The starting design is an 85-residue minibinder modelled against a phage tail protein. Its N-terminal loop runs along a target strand, while its three helices lie across nearby helices, strands and loops.

Target sequence: MHIELRKLKIIAALSEETACYTAEVWVDGQRAFLASNHGHGAADMFHPVGQVSEANVDAWLADNRAPTRIGDTVLKHTLEFEVAALMTRIEETKRLRRAFRTKLVVIEAGKVWSYPLKGRSVAAVASAVQRQKPAARVVNDDEAALEAAITIMIAADELNNGP

Starting binder sequence: MRVRFRKSNNFPQTFAPVINYVEKEYKENGDSEAFREQQNKLLKAFVEKVEKSDLSEEEKEEIIFKLFRIFRKSLFRVRDFPLAQ

Predicted structure:
């Protein structure tokens, strides 16, 4: 089963404890749900618009994603958790792409680093960085490196990690 | 400069789904006392996790404040939807 978000819209001005958003949840290339949250700390709303049910998606996710562990509590991975993870990747990807306008972004030593371009080309700054750190992997023009960088930054976030 | 995930703008993606999962389970089953107990356990666990993080003290205070607001709103939602009779 492949799950993705399309048409994600986040309304920052209405986002209090949770993101105020709308999105489409697509399952195996078909639109399955209209997803939303009002931004006030409540659960996501998933309105079915396809043939797969939320219960069927939750069952597959419980078998195919790690559970969430907080203290002694272990919760099965659900569509709400999957949508939260997908939103995080989308928003962090946008943030890194915006940073490319003024910064070189690299992966080095298992971390993600940025260096100001200051009007220089990506290639010039990358060459300077790579002279000092030859294993630095440039992210700016490499989609696979971008995906890897997002994964590294999310994995380093202690609030999302298990015990 | 190290590029870090910006937690303050993505705070609900860390806590809210967990708290709302517990709310949904106990709200549907009508066990409001078990709900309160589980929410208190989750709140304590999340506060400990935030305090141990490498965030600044101001960031920790902001996150903990929002966590308490989610917890309180969850309690009101359970009380505002009468249990099955």
């Amino acid at each position: 089963m492949h799950i993705e978000l399309r048409k994600l819209k986040i309304i920052a001005a209405l986002s209090e404890e949770t993101a105020c958003y709308t999105a489409e949840v697509w399952v195996d290339g078909q639109r399955a749900f209209l997803a939303s949250n009002h931004g006030h700390g409540a659960a996501d709303m998933f309105h079915p618009v396809g043939q797969v049910s939320e219960a069927n998606v939750d069952a597959w996710l419980a078998d195919n994603r790690a559970p969430t562990r907080i203290g002694d509590t272990v919760l099965k991975h659900t569509l709400e958790f999957e949508v939260a993870a997908l939103m995080t990747r989308i928003e962090e990807t946008k943030r890194l792409r915006r940073a490319f306008r003024t910064k070189l972004v690299v992966i080095e030593a298992g971390k993600v680093w940025s260096y100001p371009l200051k009007g220089r080309s990506v290639a010039a700054v990358a060459s300077a960085v790579q002279r000092q750190k030859p294993a630095a992997r440039v992210v700016n023009d490499d989609e696979a490196a971008l995906e890897a960088a997002i994964t590294i930054m999310i994995a380093a976030d202690e609030l999302n990690n298990g015990p | 400069m190290r590029v870090r995930f910006r937690k303050s703008n993505n705070f609900p993606q860390t806590f809210a789904p967990v708290i709302n999962y517990v709310e949904k389970e106990y709200k549907e089953n009508g066990d409001s006392e078990a709900f309160r107990e589980q929410q208190n356990k989750l709140l304590k666990a999340f506060v400990e996790k935030v305090e141990k993080s490498d965030l600044s003290e101001e960031e920790k205070e902001e996150i903990i404040f929002k966590l308490f607001r989610i917890f309180r709103k969850s309690l009101f939602r359970v009380r505002d939807f009468p249990l099955a009779q």

Binder helices 1 and 2 cover a largely nonpolar surface that includes target Ile70, Leu75 and Phe81, and helix 3 pairs positive side chains with target Glu16 and Glu17. All structures and outcomes here are computed, with nothing measured in a lab. Each mutant is made from the working design, the best binder so far, and compared with it.

## Mutant 1

Does tyrosine in place of Arg77 help or hurt?

Prediction: It hurts. Arg77, in helix 3, hydrogen-bonds to the backbone of target Gly41 and rests on Ala42. Tyrosine makes no lasting contact, which probably explains the loss.

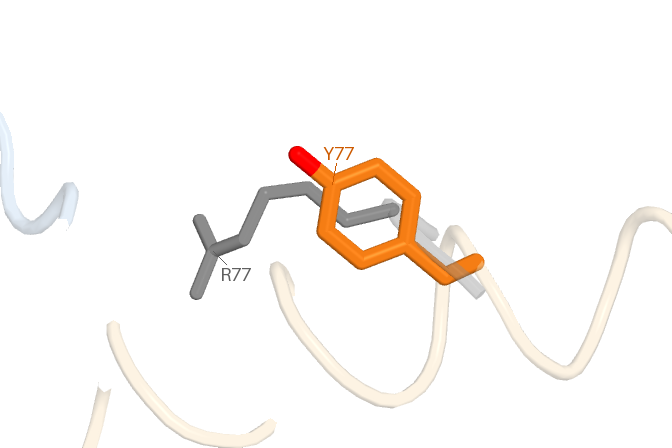
Tyrosine (orange) in place of Arg77 (gray), with no target residue (blue in other close-ups) near enough to draw. Here and below, any dashes link polar atoms that lie close in one sampled model; the discussion ignores those that don't recur across predictions.

## Mutant 2

How does glutamate in place of Gln13 alter the way the binder recognises the target?

Prediction: Recognition worsens greatly. Gln13, a loop residue, lies against target Ala84, but the mutant has no reliable bound arrangement. Nearby target Glu92 and Asp157 may repel the new negative charge.

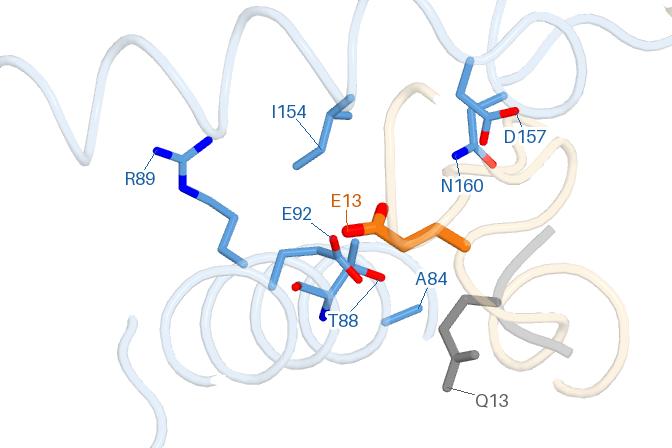
Glutamate in place of Gln13, overlaid on the earlier pose near target Ala84, Glu92 and Asp157.

## Mutant 3

I need a binder at least as good as the working design. Does isoleucine in place of Ala45 clear that bar?

Prediction: No, it falls short. Both side chains meet target Ile70 from helix 2. Elsewhere, binder Phe5 and Thr14 gain contact with target Asn160, while binder Asn10 loses its hydrogen bond to target Glu92. The extra bulk may nudge the binder into a poorer fit.

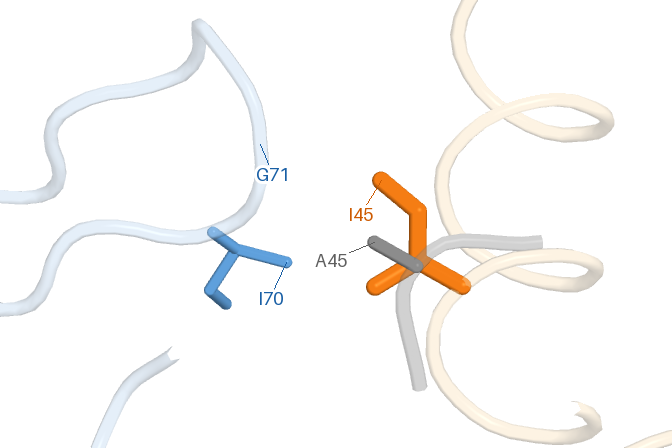
Isoleucine in place of Ala45, beside target Ile70 and Gly71.

## Mutant 4

Good or bad for binding: glycine in place of Ala16?

Prediction: Neither good nor bad. Ala16, in helix 1, only grazes target Thr18, so losing its methyl group seems to cost little. Alanine stays.

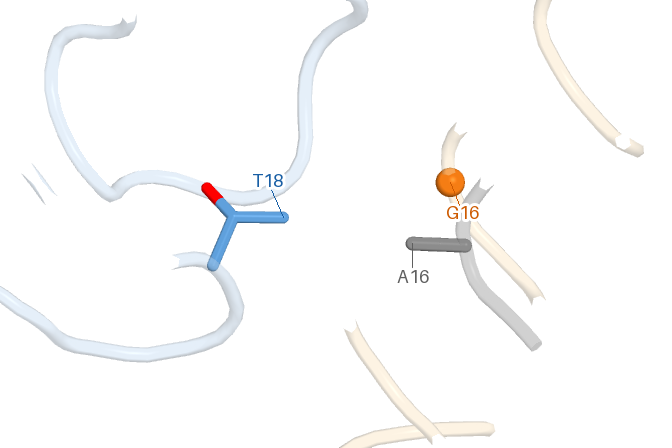
Glycine in place of Ala16, near target Thr18.

## Mutant 5

Is binding diminished with tyrosine in place of Phe5?

Prediction: No, it is about the same. Phe5 lies against target Thr88, Glu92 and Asp157. Tyrosine settles instead among target Arg95, Leu96, Ala99, Val112, Trp113, Ser114 and Met153, making the backbone hydrogen bond to Val112 that binder Val3 made before.

The loop appears to slide by two residues: binder Arg2 gains a salt bridge to target Glu108, and binder Met1 loses its backbone bond to target Ser114. Gains and losses may cancel, and the change is not kept.

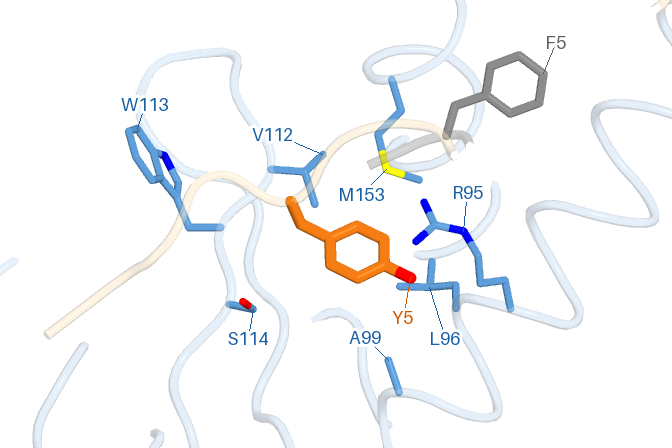
Tyrosine in place of Phe5 near target Leu96, Val112 and Met153, with the old binder overlaid.

## Mutant 6

I'm deciding whether to order the mutant with glutamate in place of Thr14. Does it bind better or worse than the working design?

Prediction: Much worse. Thr14, at the start of helix 1, lightly brushes target Leu159 and Asn160. With glutamate, no convincing complex emerges, perhaps because that stretch of the target also carries acidic Asp157 and Glu158.

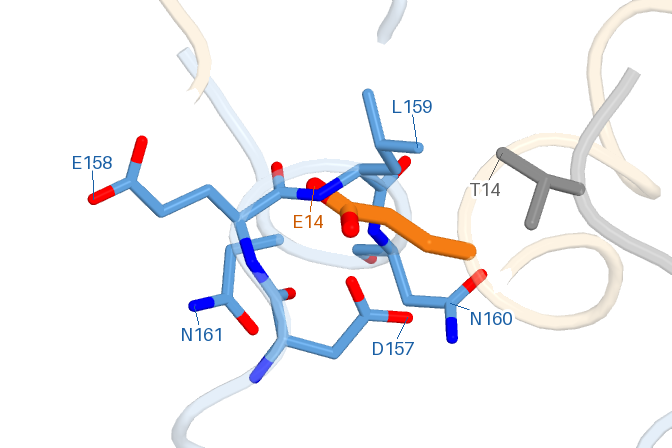
Glutamate in place of Thr14, overlaid on the earlier pose near target Asp157 through Asn161.

## Mutant 7

Does aspartate in place of Leu42 help or hurt?

Prediction: It hurts badly. Leu42, in helix 2, sits against target Ile70 and Thr73, and the mutant cannot be placed with confidence. Burying a charge against this largely nonpolar patch is probably costly.

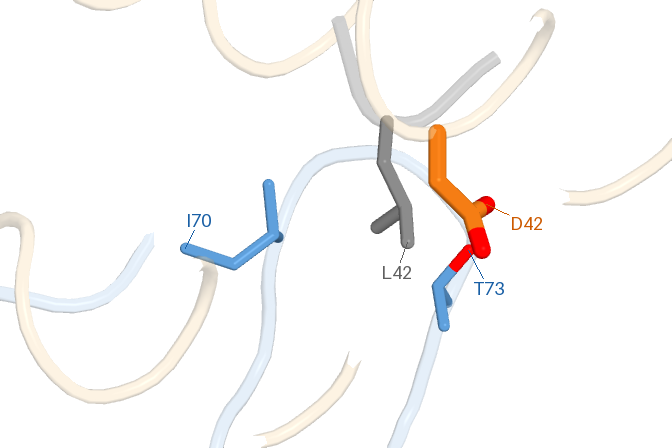
Aspartate in place of Leu42, overlaid on the earlier pose beside target Ile70 and Thr73.

## Mutant 8

How does threonine in place of Lys66 alter recognition of the target?

Prediction: Recognition worsens sharply. Lys66, in helix 3, hardly reaches target Glu17, yet the mutant has no dependable pose. So faint a contact does not explain this; lost positive charge or a less stable helix might.

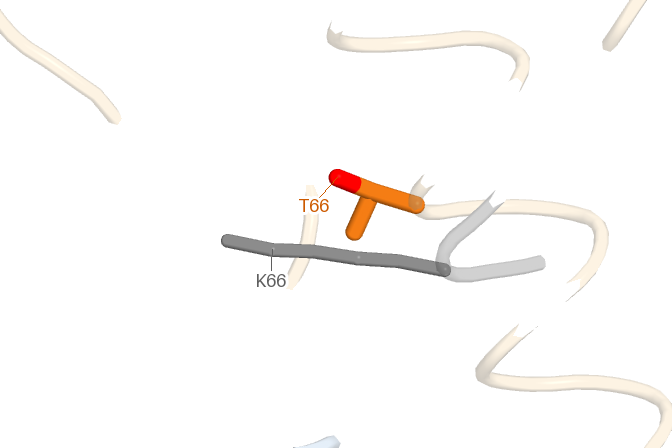
Threonine in place of Lys66, with no target residue near enough to draw.

## Mutant 9

I need to at least match the working design. Does isoleucine in place of Val18 manage that?

Prediction: No, it falls short. Val18, in helix 1, presses against target Leu75 and Phe81. Isoleucine is larger yet only skims target Ile70 and Leu75, which suggests its bulk fits poorly.

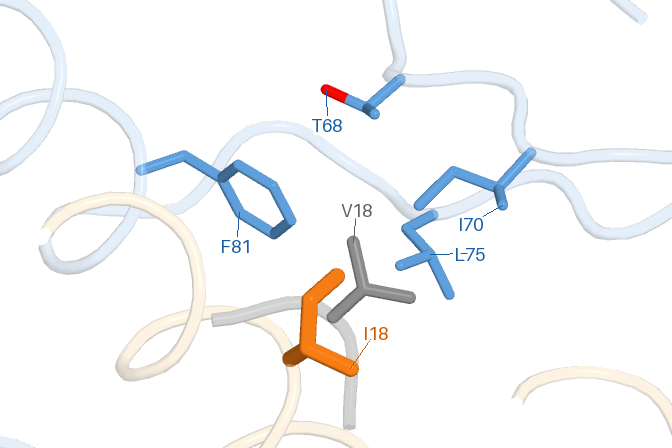
Isoleucine in place of Val18, near target Ile70, Leu75 and Phe81.

## Mutant 10

Good or bad for binding: alanine in place of Val18?

Prediction: Very good, and this becomes the working design. Alanine gives up valine's packing and only brushes target Ile70, Leu75 and Phe81. Binder Pro12 moves from target Thr18 to Leu159, and binder Gln13 gains hydrogen bonds to target Thr88 and Asn160, though binder Asn10 loses its bond to target Glu92. A smaller side chain may let the surrounding region seat better.

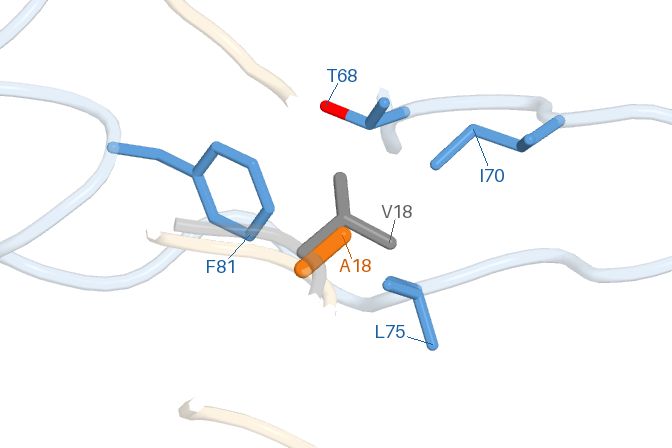
Alanine in place of Val18, near target Ile70, Leu75 and Phe81.

## Mutant 11

Is binding diminished with lysine in place of Arg6?

Prediction: No, it holds level. Arg6, in the N-terminal loop, leans on target Arg95, whereas lysine keeps the charge but scarcely reaches target Glu92 and Arg95. The newly gained contacts of binder Pro12 and Gln13 disappear, so they alone are unlikely to explain the benefit of Ala18. Arginine stays.

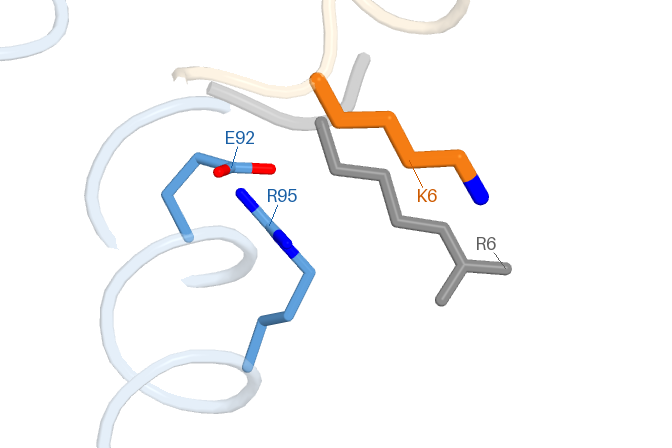
Lysine in place of Arg6, near target Glu92 and Arg95.

## Mutant 12

Before I order it, does the mutant with tyrosine in place of Ala16 bind better or worse?

Prediction: Worse; binding drops steeply. Tyrosine presses on target Glu17, Thr18 and Gly41, which alanine only grazes. However, binder Ile70 leaves target Glu17, and binder Lys73 loses its salt bridge to target Glu16 and its hydrogen bond to the His40 backbone. The ring may crowd out helix 3.

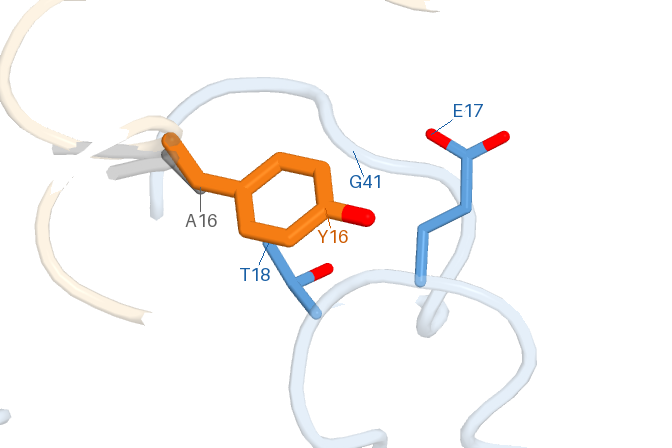
Tyrosine in place of Ala16, beside target Glu17, Thr18 and Gly41.

## Mutant 13

Does tryptophan in place of Gln13 help or hurt?

Prediction: Neither. Tryptophan trades the hydrogen bond to target Thr88 for packing against Ala84, Ala85 and Thr88, and keeps the contacts with target Asn160. Since a large neutral residue fits, charge is the likelier trouble with glutamate here. Glutamine stays.

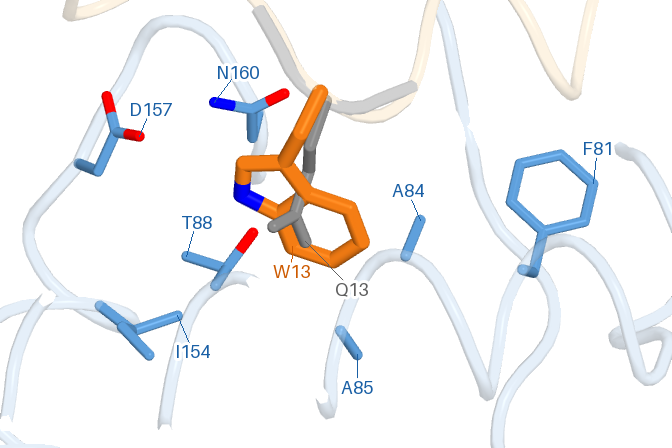
Tryptophan in place of Gln13, near target Ala84, Ala85, Thr88 and Asn160.

## Mutant 14

With binder Ala18 present, how does tyrosine in place of Phe5 alter recognition?

Prediction: Recognition improves, and the change joins the working design. Phe5 touches target Thr88, Glu92, Met153, Ile154 and Asp157. Tyrosine again moves to the site lined by target Arg95, Leu96, Ala99, Val112, Trp113 and Met153, bonding backbone to backbone with Val112. Binder Gln13 lets go of target Asn160.

The same change is neutral alongside Val18, so its value appears to depend on position 18, though the contacts do not show why.

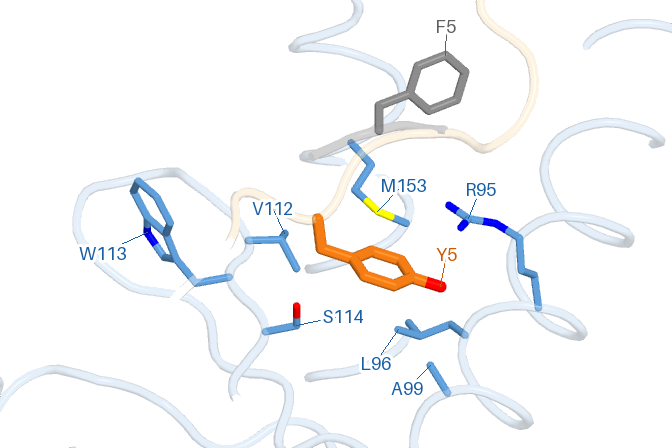
Tyrosine in place of Phe5 near target Arg95, Val112 and Trp113, with the old binder overlaid.

## Mutant 15

I need something no worse than the working design. Does phenylalanine in place of Val3 qualify?

Prediction: No, it falls short. Val3 now pairs its backbone with target Ser114. Phenylalanine takes over the site of binder Tyr5, including the bond to target Val112, and Tyr5 meets target Asp157. The two rings may compete for one site, drawing the loop back toward its starting alignment.

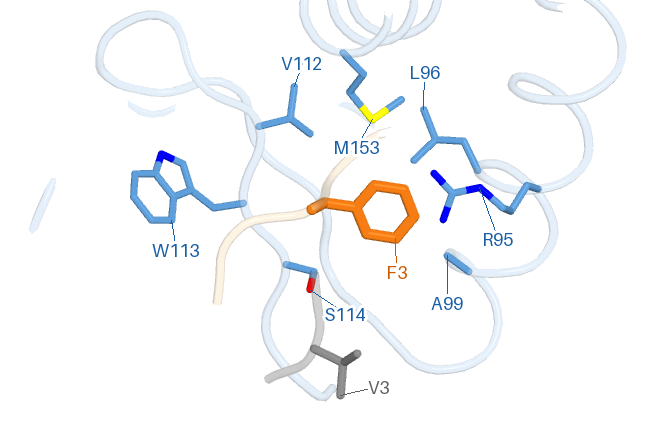
Phenylalanine in place of Val3 near target Leu96, Val112 and Met153, with the old binder overlaid.

## Mutant 16

Good or bad for binding: leucine in place of Pro17?

Prediction: Neither good nor bad. Leucine keeps this helix 1 position against target Glu80 and Phe81 and adds Ala84. Binder Tyr21 gains contacts with target Lys76 and Phe81, but binder Pro12, Gln13 and Thr14 lose contacts, apparently an even trade. Proline stays.

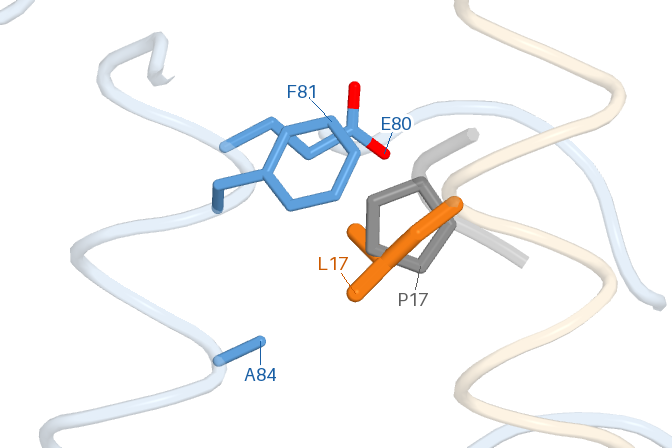
Leucine in place of Pro17, beside target Glu80, Phe81 and Ala84.

## Mutant 17

With binder Tyr5 and Ala18 present, is binding diminished by isoleucine in place of Ala45?

Prediction: Yes, diminished. Like alanine, isoleucine rests on target Ile70. Gains include a salt bridge from binder Lys41 to target Asp72, but binder Val50 parts from target Leu159 and binder Lys73 from target Glu16. Bulk here again seems to disturb the wider fit.

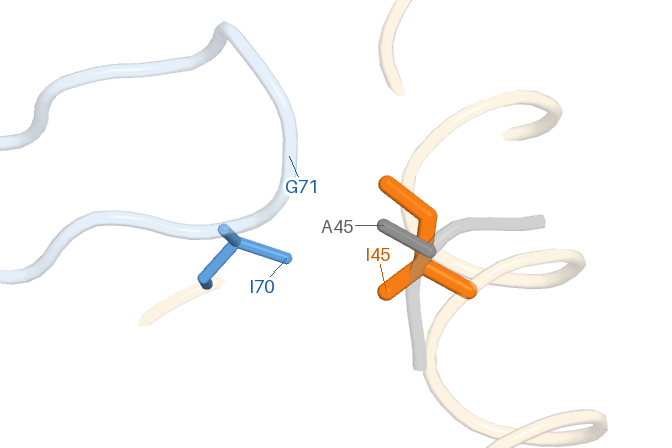
Isoleucine in place of Ala45, next to target Ile70 and Gly71.

## Mutant 18

I'm considering ordering the mutant with phenylalanine in place of Leu42. Does it bind better or worse?

Prediction: Far worse. The ring reaches target Leu75 as well as Ile70 and Thr73, but the binder shifts. Its Pro12 and Thr14 come away from target Leu159 and Thr68, and its Gln13 loses the hydrogen bond to target Thr88. Phenylalanine is probably too large for the space leucine fills.

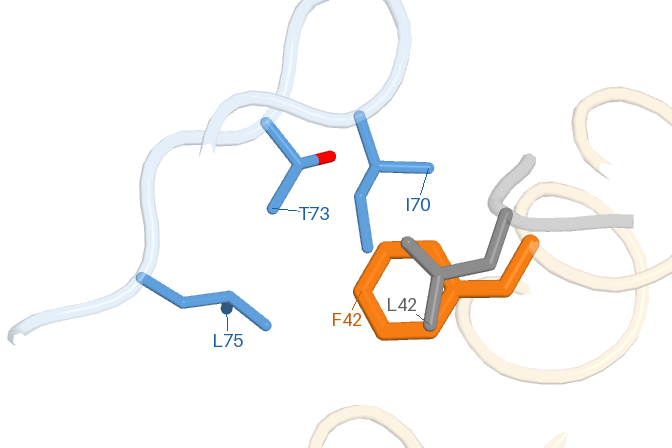
Phenylalanine in place of Leu42, beside target Ile70, Thr73 and Leu75.

## What does this target want from a binder?

The best design carries alanine in place of Val18 and tyrosine in place of Phe5. It is predicted to bind far better than the start, with a confidently modelled interface.

Final binder sequence: MRVRYRKSNNFPQTFAPAINYVEKEYKENGDSEAFREQQNKLLKAFVEKVEKSDLSEEEKEEIIFKLFRIFRKSLFRVRDFPLAQ

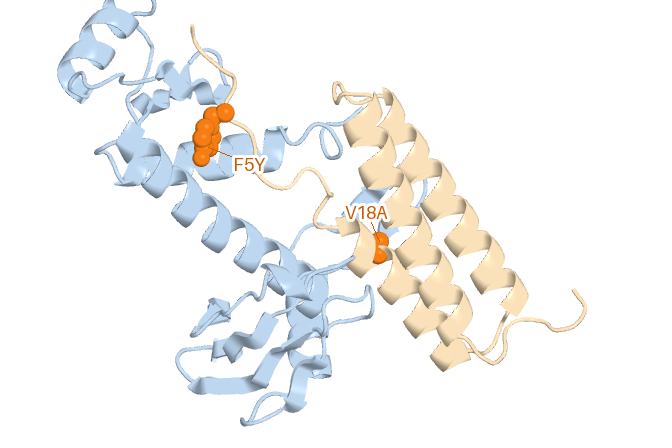
The final complex, with the target pale blue, the binder pale orange, and binder Tyr5 and Ala18 as orange spheres.

The predictions favor an N-terminal loop whose Val3 and Tyr5 pair backbones with target Ser114 and Val112, with the tyrosine ring near target Leu96 and Met153. Binder Pro17, Tyr21, Leu42 and Phe46 supply nonpolar packing around target Ile70, Leu75 and Phe81. Fit appears to matter more than size there, with alanine preferred at binder positions 18 and 45 and leucine at 42. They also favor a positive helix 3, with Lys66, Arg69 and Lys73 facing target Glu16 and Glu17, and Arg77 against target Ala42.

Binder positions 13 and 17 tolerate the larger neutral residues tried, without predicted gain. The predictions argue against acidic residues at binder positions 13, 14 and 42, aromatic rings at 3, 16, 42 and 77, isoleucine at 18 and 45, and threonine at 66.